Side-chain swaps in a minibinder for a bacterial peptidyl-prolyl cis-trans isomerase

The target was a bacterial peptidyl-prolyl cis-trans isomerase.

Target sequence: MKRKLITCVRNISLRFTIKKVTLNTLLLLMLCVPQMSNAQETVTTSSGLIISDQTIGNGAEAEAGQNVAVHYTGWLYENGSKGKKFDSSVDRNQVFSFPLGAGRVIPGWDEGVQGMKIGGKRTLIIPSNLAYGPSGAGGVIPPNATLLFEIELIEIR

Starting binder sequence: PSEEEIRETKISLLYIIIEGNYDPKYLDEQLQELIDSGLYTDEQIEELRESVDNLKEFIRNHRSQ

This is the structural model for those sequences.
């Protein structure tokens, strides 16, 4: 009789949040306990930014006006999947710090990193108008490219 | 330098605009250092110059937001 709270994938949850699980609900459990640190949630904001949380952090929440430090990896996003990797702070073993909400990074980052908690991991799929636009960037990012970033919030400074 | 190494150099130029707070002079300084290194062919320097020119265009668009 174990019933479990099912994953937090929102879109699927819209139909299944109801926790089919509740049918028997009594038991809950015990559950060896859900892995609270792992949640997946996909949201498309009004700007067209797609946000999916792979892990919800358990520390402080990032807000505009703060300095934050992240690890990230970025890929071109092609045909619904990761294309060519173009950058990674993990490969350099060096966190990247920036003032959040200040226009020091592409708009998709200033929007998409807000609300992350320390220890959280988030995927951003960023349409070109929130990234490098029609000009692209340096011959590394082509014109009108959609990007995928995996971002981990390491610290709020 | 291989094509992959030129690509990695272009990625480092992209990183420089962020670290330099979008001041285009740091791109010019880096390009000059690459030229002065003697490690690149004229064709490769032109490719890197085109990358710098494109990044300066991005900086102008970004700074106008």

All structures and binding effects described here were computed, not measured.

1. The binder swap F58W, in helix 3, was predicted to bind much more tightly, and this mutant became the parent sequence. Both rings rested against the target's Y132, while the binder's N54 gained a hydrogen bond to the backbone of target A137. The larger indole may have seated the helix better against this loop, though so small a change in contacts hardly explained so large a gain.

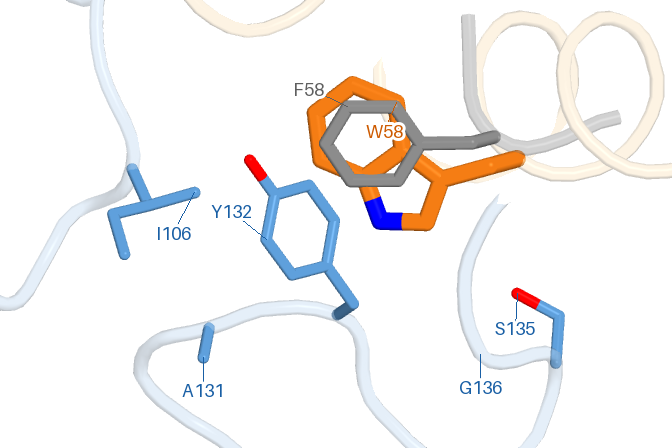
F58W beside target I106, A131 and Y132, with the old side chain gray, the new one orange and target residues blue. Dashes in these pictures mark polar contacts in a single prediction; only those that persist from model to model count as bonds in the text.

2. I11H/I18P, in helix 1, scored far below the parent sequence. I11 had lain against the target's F86 and V140, and I18 against its D87 and F96; the mutant could not be placed reliably. Histidine brought polarity to a greasy patch, and proline tends to break helices, so either swap could have been responsible.

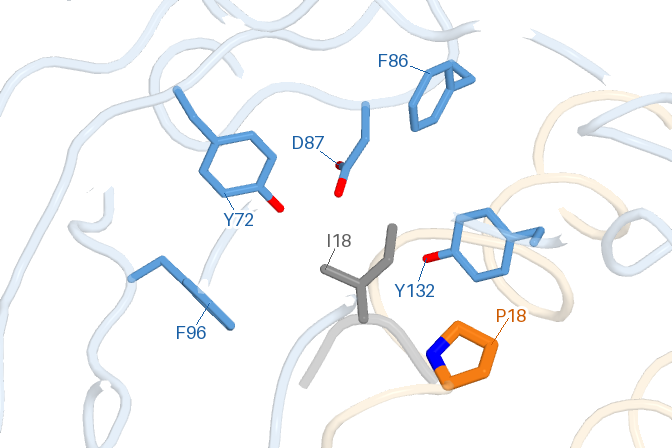
I18P overlaid on the parent's pose, near target Y72, F86, D87 and F96.

3. The calculation strongly disfavored K10Q/L14A and gave no dependable model of the complex. K10 had only grazed the target's G138 and V140, whereas L14 had nestled among its Y132, V140 and I141. Lost hydrophobic bulk at position 14 seemed the likelier cause, but the swaps were not tested separately.

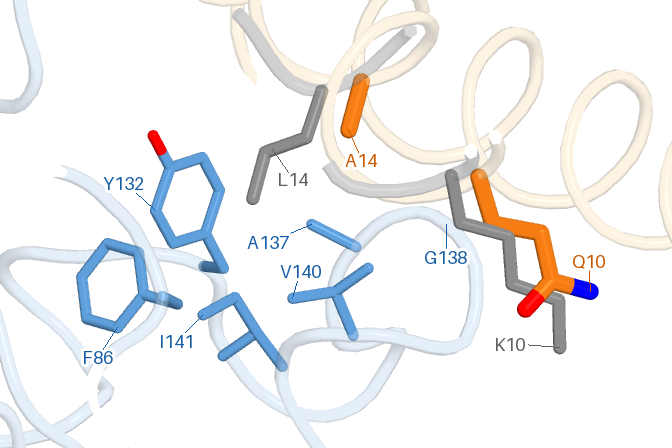
K10Q/L14A overlaid on the parent's pose, near target Y132, G138, V140 and I141.

4. K10F/Y15V was expected to be a far weaker binder. Y15 had leaned on the target's R92 and hydrogen-bonded to it, which a short, nonpolar valine could hardly reproduce. Phenylalanine also put a bulky ring where lysine had made little contact. With no trustworthy placement of the mutant, both explanations remained guesses.

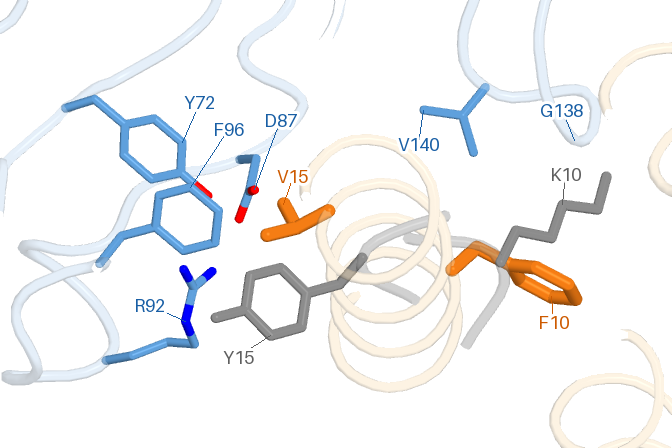
K10F/Y15V overlaid on the parent's pose, near target D87, R92, G138 and V140.

5. Much weaker binding was also predicted for L14F/E19L, whose position on the target was uncertain. A rigid ring may have fitted poorly where L14 had met the target's Y132, V140 and I141. The other swap removed a charge that had only brushed target F96, and its share of the loss was unknown.

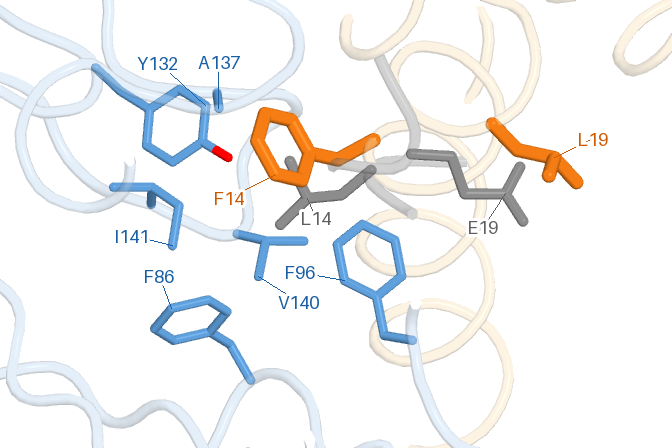
L14F/E19L overlaid on the parent's pose, near target F96, Y132, V140 and I141.

6. R7E, in helix 1, scored below the parent sequence. Arginine had lain against the target's like-charged K84 and hydrogen-bonded to the backbone of its K85; glutamate formed a salt bridge with K84 instead. Further along the helix, I18 traded target F96 for Y72 and F86, and E19 paired with target R92, but I11 lost target F86 and L14 lost target Y132. The losses may have outweighed the improved charge matching.

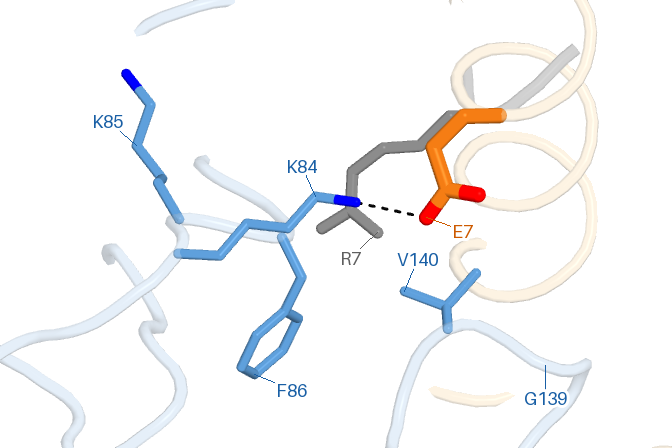
R7E beside target K84, K85 and F86.

7. I11F/I18V was heavily disfavored by the calculation, and no convincing bound arrangement emerged. Both positions stayed hydrophobic, but the side chain facing the target's F86 and V140 grew, while the one facing its D87 and F96 shrank. Shape therefore seemed to matter at one or both sites.

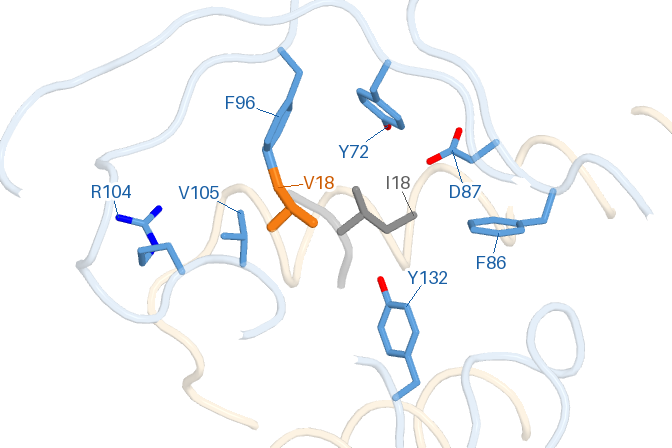
I18V among target Y72, F86, D87 and F96.

8. With W58K, the binder was predicted to bind far more weakly. Tryptophan had covered the target's Y132, and the lysine mutant had no well-defined binding position. This single swap suggested that a flexible, charged chain could not stand in for a broad aromatic face there.

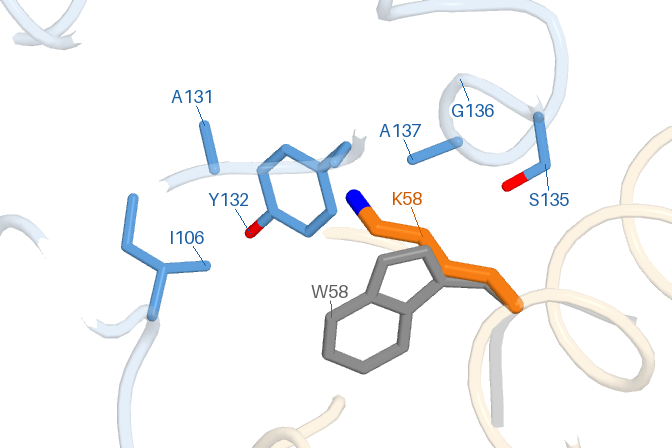
W58K overlaid on the parent's pose, near target I106, A131 and Y132.

9. R7K/I18V scored far below the parent sequence and yielded no reliable complex. Lysine kept a positive charge at the position facing target K84 but lacked arginine's versatile hydrogen-bonding group, and valine shortened the side chain that had reached target D87 and F96. Mutant 7 had shared I18V, which cast suspicion on that swap without isolating it.

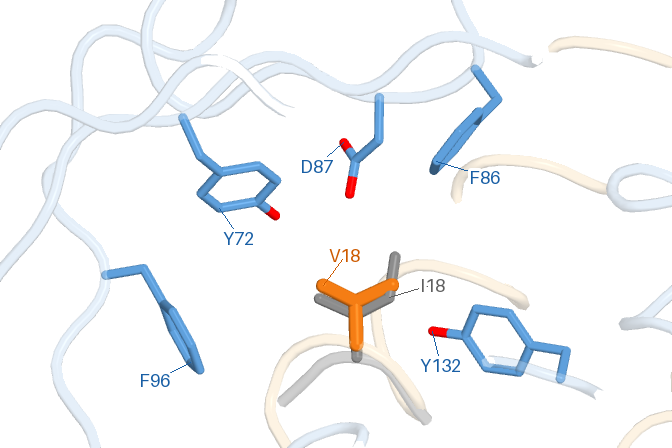
I18V with target F86, D87, F96 and Y132.

10. The calculation strongly favored R7E/Y15R, which joined F58W in the parent sequence. E7 formed a salt bridge with the target's K84. R15 gave up tyrosine's hydrogen bond to target R92 and stayed near that like charge, but gained a salt bridge with target D87. The binder's I18 again moved from target F96 to Y72 and F86, L14 lost target Y132, and E19 hydrogen-bonded to target Y72. Since R7E alone had been disfavored, Y15R made the difference in this background, plausibly by anchoring helix 1 to D87.

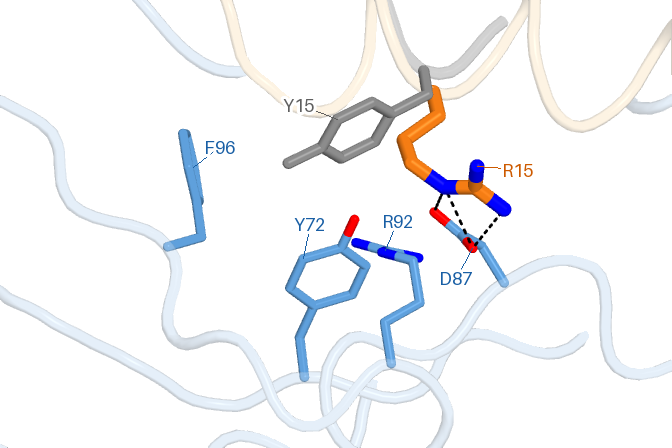
Y15R beside target Y72, D87, R92 and F96.

11. Y22R, in the loop after helix 1, was expected to be a weaker binder. Arginine preserved the hydrogen bond to the backbone of target R104 but lost the packing that tyrosine had made against that residue. Other contacts also slipped, including binder W58 against target I106. A neutral ring probably suited R104 better than another positive side chain did.

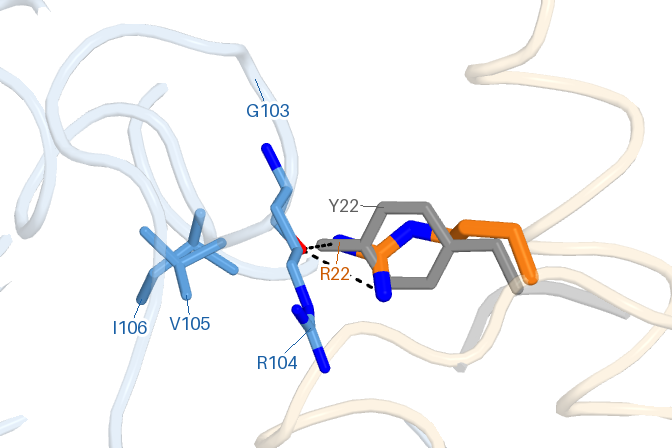
Y22R beside target G103, R104 and V105.

12. I17T scored about level with the parent sequence and was not kept. Either side chain only skimmed the target's Y132, and a new hydrogen bond from the backbone of binder G20 to target R104 brought no evident benefit. This helix 1 position appeared peripheral enough to accept a smaller, more polar residue.

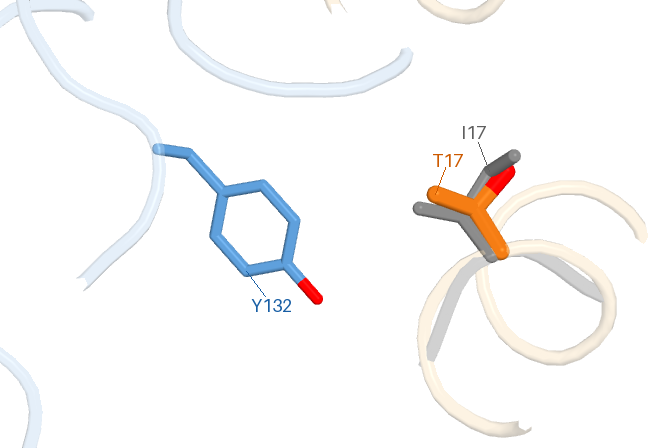
I17T near target Y132.

13. Tighter binding was predicted for N61W, and the swap was carried into the parent sequence. Near the end of helix 3, asparagine had scarcely reached the target's S135, whereas tryptophan spread across its N129, G133 and P134. The binder's H62 also settled against target P107, while E7 lost its packing against target K84 but kept the salt bridge. Glycine and proline offer good surfaces for a flat ring, which likely explained the gain.

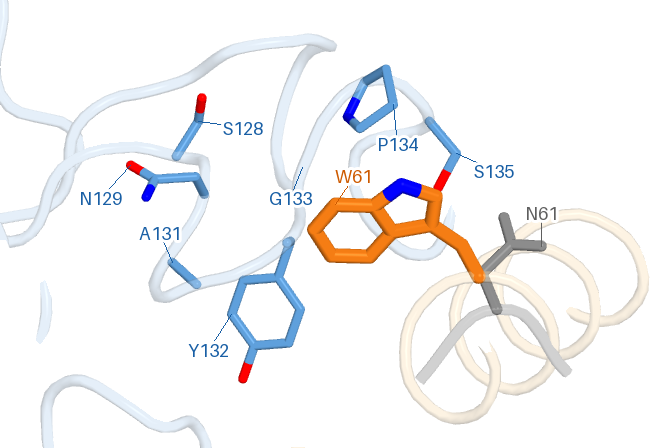
N61W beside target N129, G133, P134 and S135.

14. L55Y, in helix 3, was disfavored by the calculation. Tyrosine met the target's A137 and G138 just as leucine had, so its extra bulk found no new partner. In helix 1, L14 gained contact with target F86, while E19 no longer packed against target Y72. These small shifts did not clearly account for the decline.

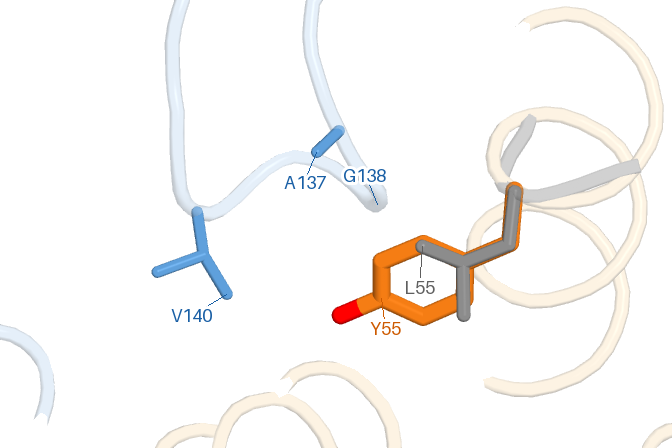
L55Y beside target A137, G138 and V140.

15. The L14D mutant was predicted to bind much more weakly and could not be positioned with confidence. Leucine had sat against the target's V140 and I141, whose side chains offer nothing to compensate a buried carboxylate. Made alone, this swap gave the clearest sign that position 14 needed a hydrophobic residue.

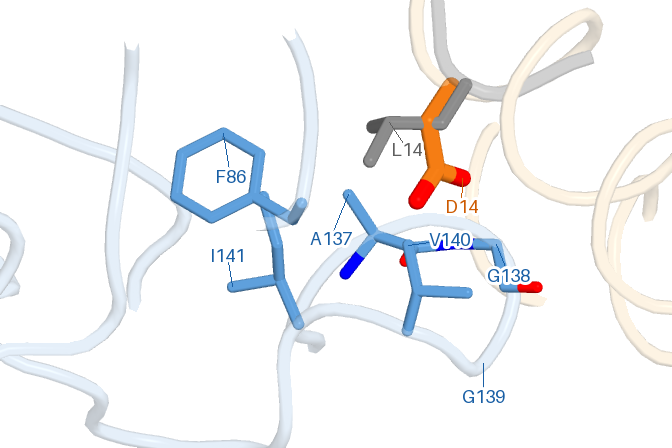
L14D near target F86, V140 and I141.

16. I11W/L14F scored below the parent sequence. Both larger residues kept their earlier partners, with W11 adding target I141 and F14 adding target Y132 and A137. However, E7 lost its salt bridge to target K84, R15 its packing against target D87, and I18 its contact with target Y72. The rings may have gained their own contacts by displacing the rest of helix 1.

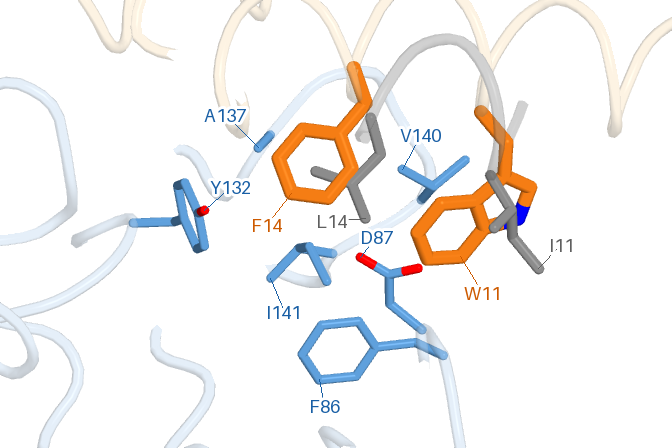
I11W/L14F among target F86, Y132, A137, V140 and I141.

17. W58F/H62F left predicted binding essentially unchanged, so the parent sequence was retained. F58 still met the target's Y132 but lacked tryptophan's contact with its I106 and hydrogen bond to its A131 backbone. F62 rested on target P107, as histidine had. Given the first mutant, undoing F58W might have been costly; perhaps F62 compensated, or W61 had made the larger ring less important.

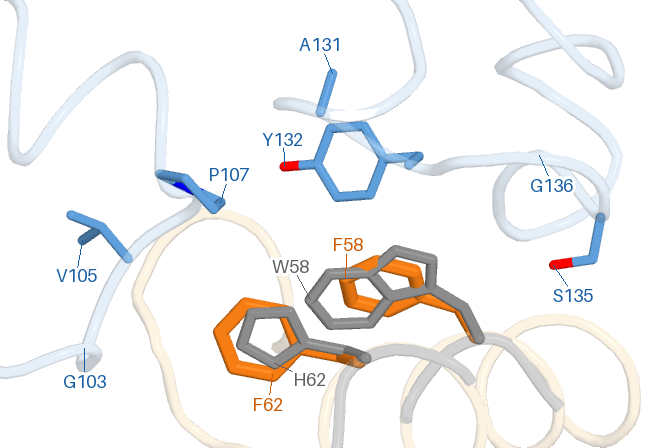
W58F/H62F beside target P107, A131 and Y132.

18. L14I/E19L was expected to be a much weaker binder. E19 had lain against the target's Y72 and F96, hydrogen-bonded to Y72 and formed a salt bridge with its R92; leucine merely brushed target R104. I14 kept target V140 but exchanged I141 for Y132 and A137, and binder I18 came away from target Y72 and F86. Losing the glutamate's polar network was a plausible cause, although the altered branching at position 14 could also have contributed.

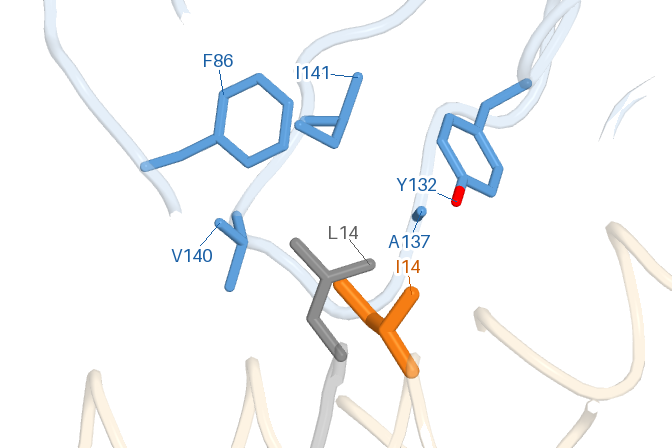
L14I among target Y132, A137, V140 and I141.

19. The calculation had no real preference between E7N and the parent sequence, which kept E7. Asparagine gave up the salt bridge and made only glancing contact with the target's K84. That charge pair apparently added little, consistent with its failure to help on its own in mutant 6.

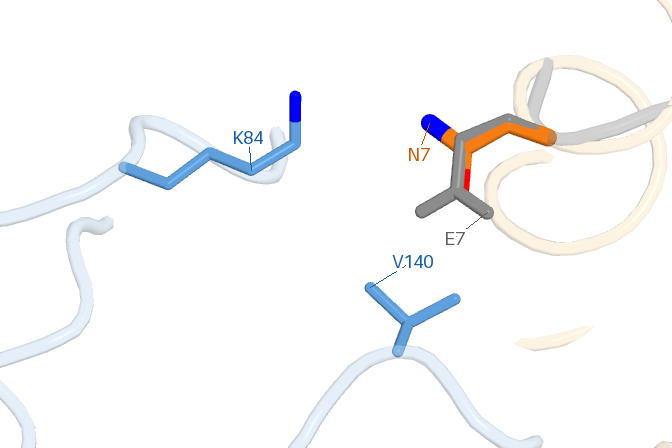
E7N near target K84 and V140.

The best design overall was mutant 13, carrying R7E/Y15R/F58W/N61W. It was predicted to bind far more tightly than the starting binder, and its interface was modelled with confidence.

Final binder sequence: PSEEEIEETKISLLRIIIEGNYDPKYLDEQLQELIDSGLYTDEQIEELRESVDNLKEWIRWHRSQ

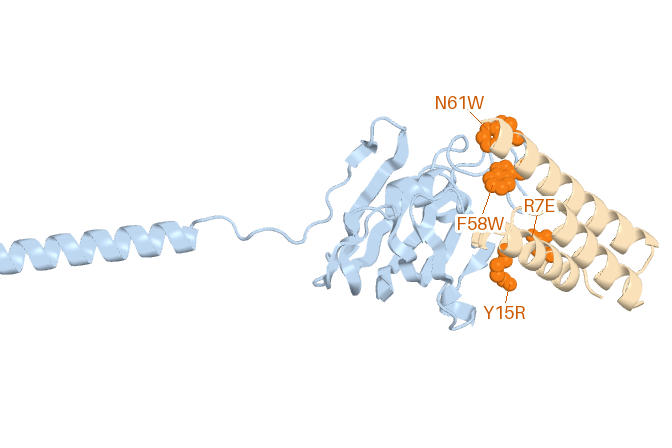
The final complex, with the target pale blue, the binder pale orange and the R7E/Y15R/F58W/N61W side chains as orange spheres.

The predictions favored a binder that met this target with two helices. On helix 1, they preferred medium-sized aliphatic side chains: I11 and L14 against the target's F86, V140 and I141 patch, and I18 against its Y72 and F86. Beside these they favored complementary charges, with R15 facing target D87 and E19 facing target R92 and Y72. Position 7 accepted glutamate or asparagine once R15 was present, and position 17 tolerated threonine. In the following loop, tyrosine was preferred to arginine at position 22, against target R104.

On helix 3, the predictions favored aromatic rings: one at position 58 against the target's Y132, and tryptophan at 61 over its G133 and P134. The binder's S51 and N54 hydrogen-bonded to the same target loop's backbone, though neither was varied. The clearest things to avoid were aspartate at 14 and lysine at 58, both charges on nonpolar surfaces, with a smaller penalty for tyrosine at 55. Mutants that enlarged, trimmed or reshaped positions 11, 14 and 18, put proline in helix 1, or replaced E19 with leucine were also disfavored, although that evidence came from paired swaps.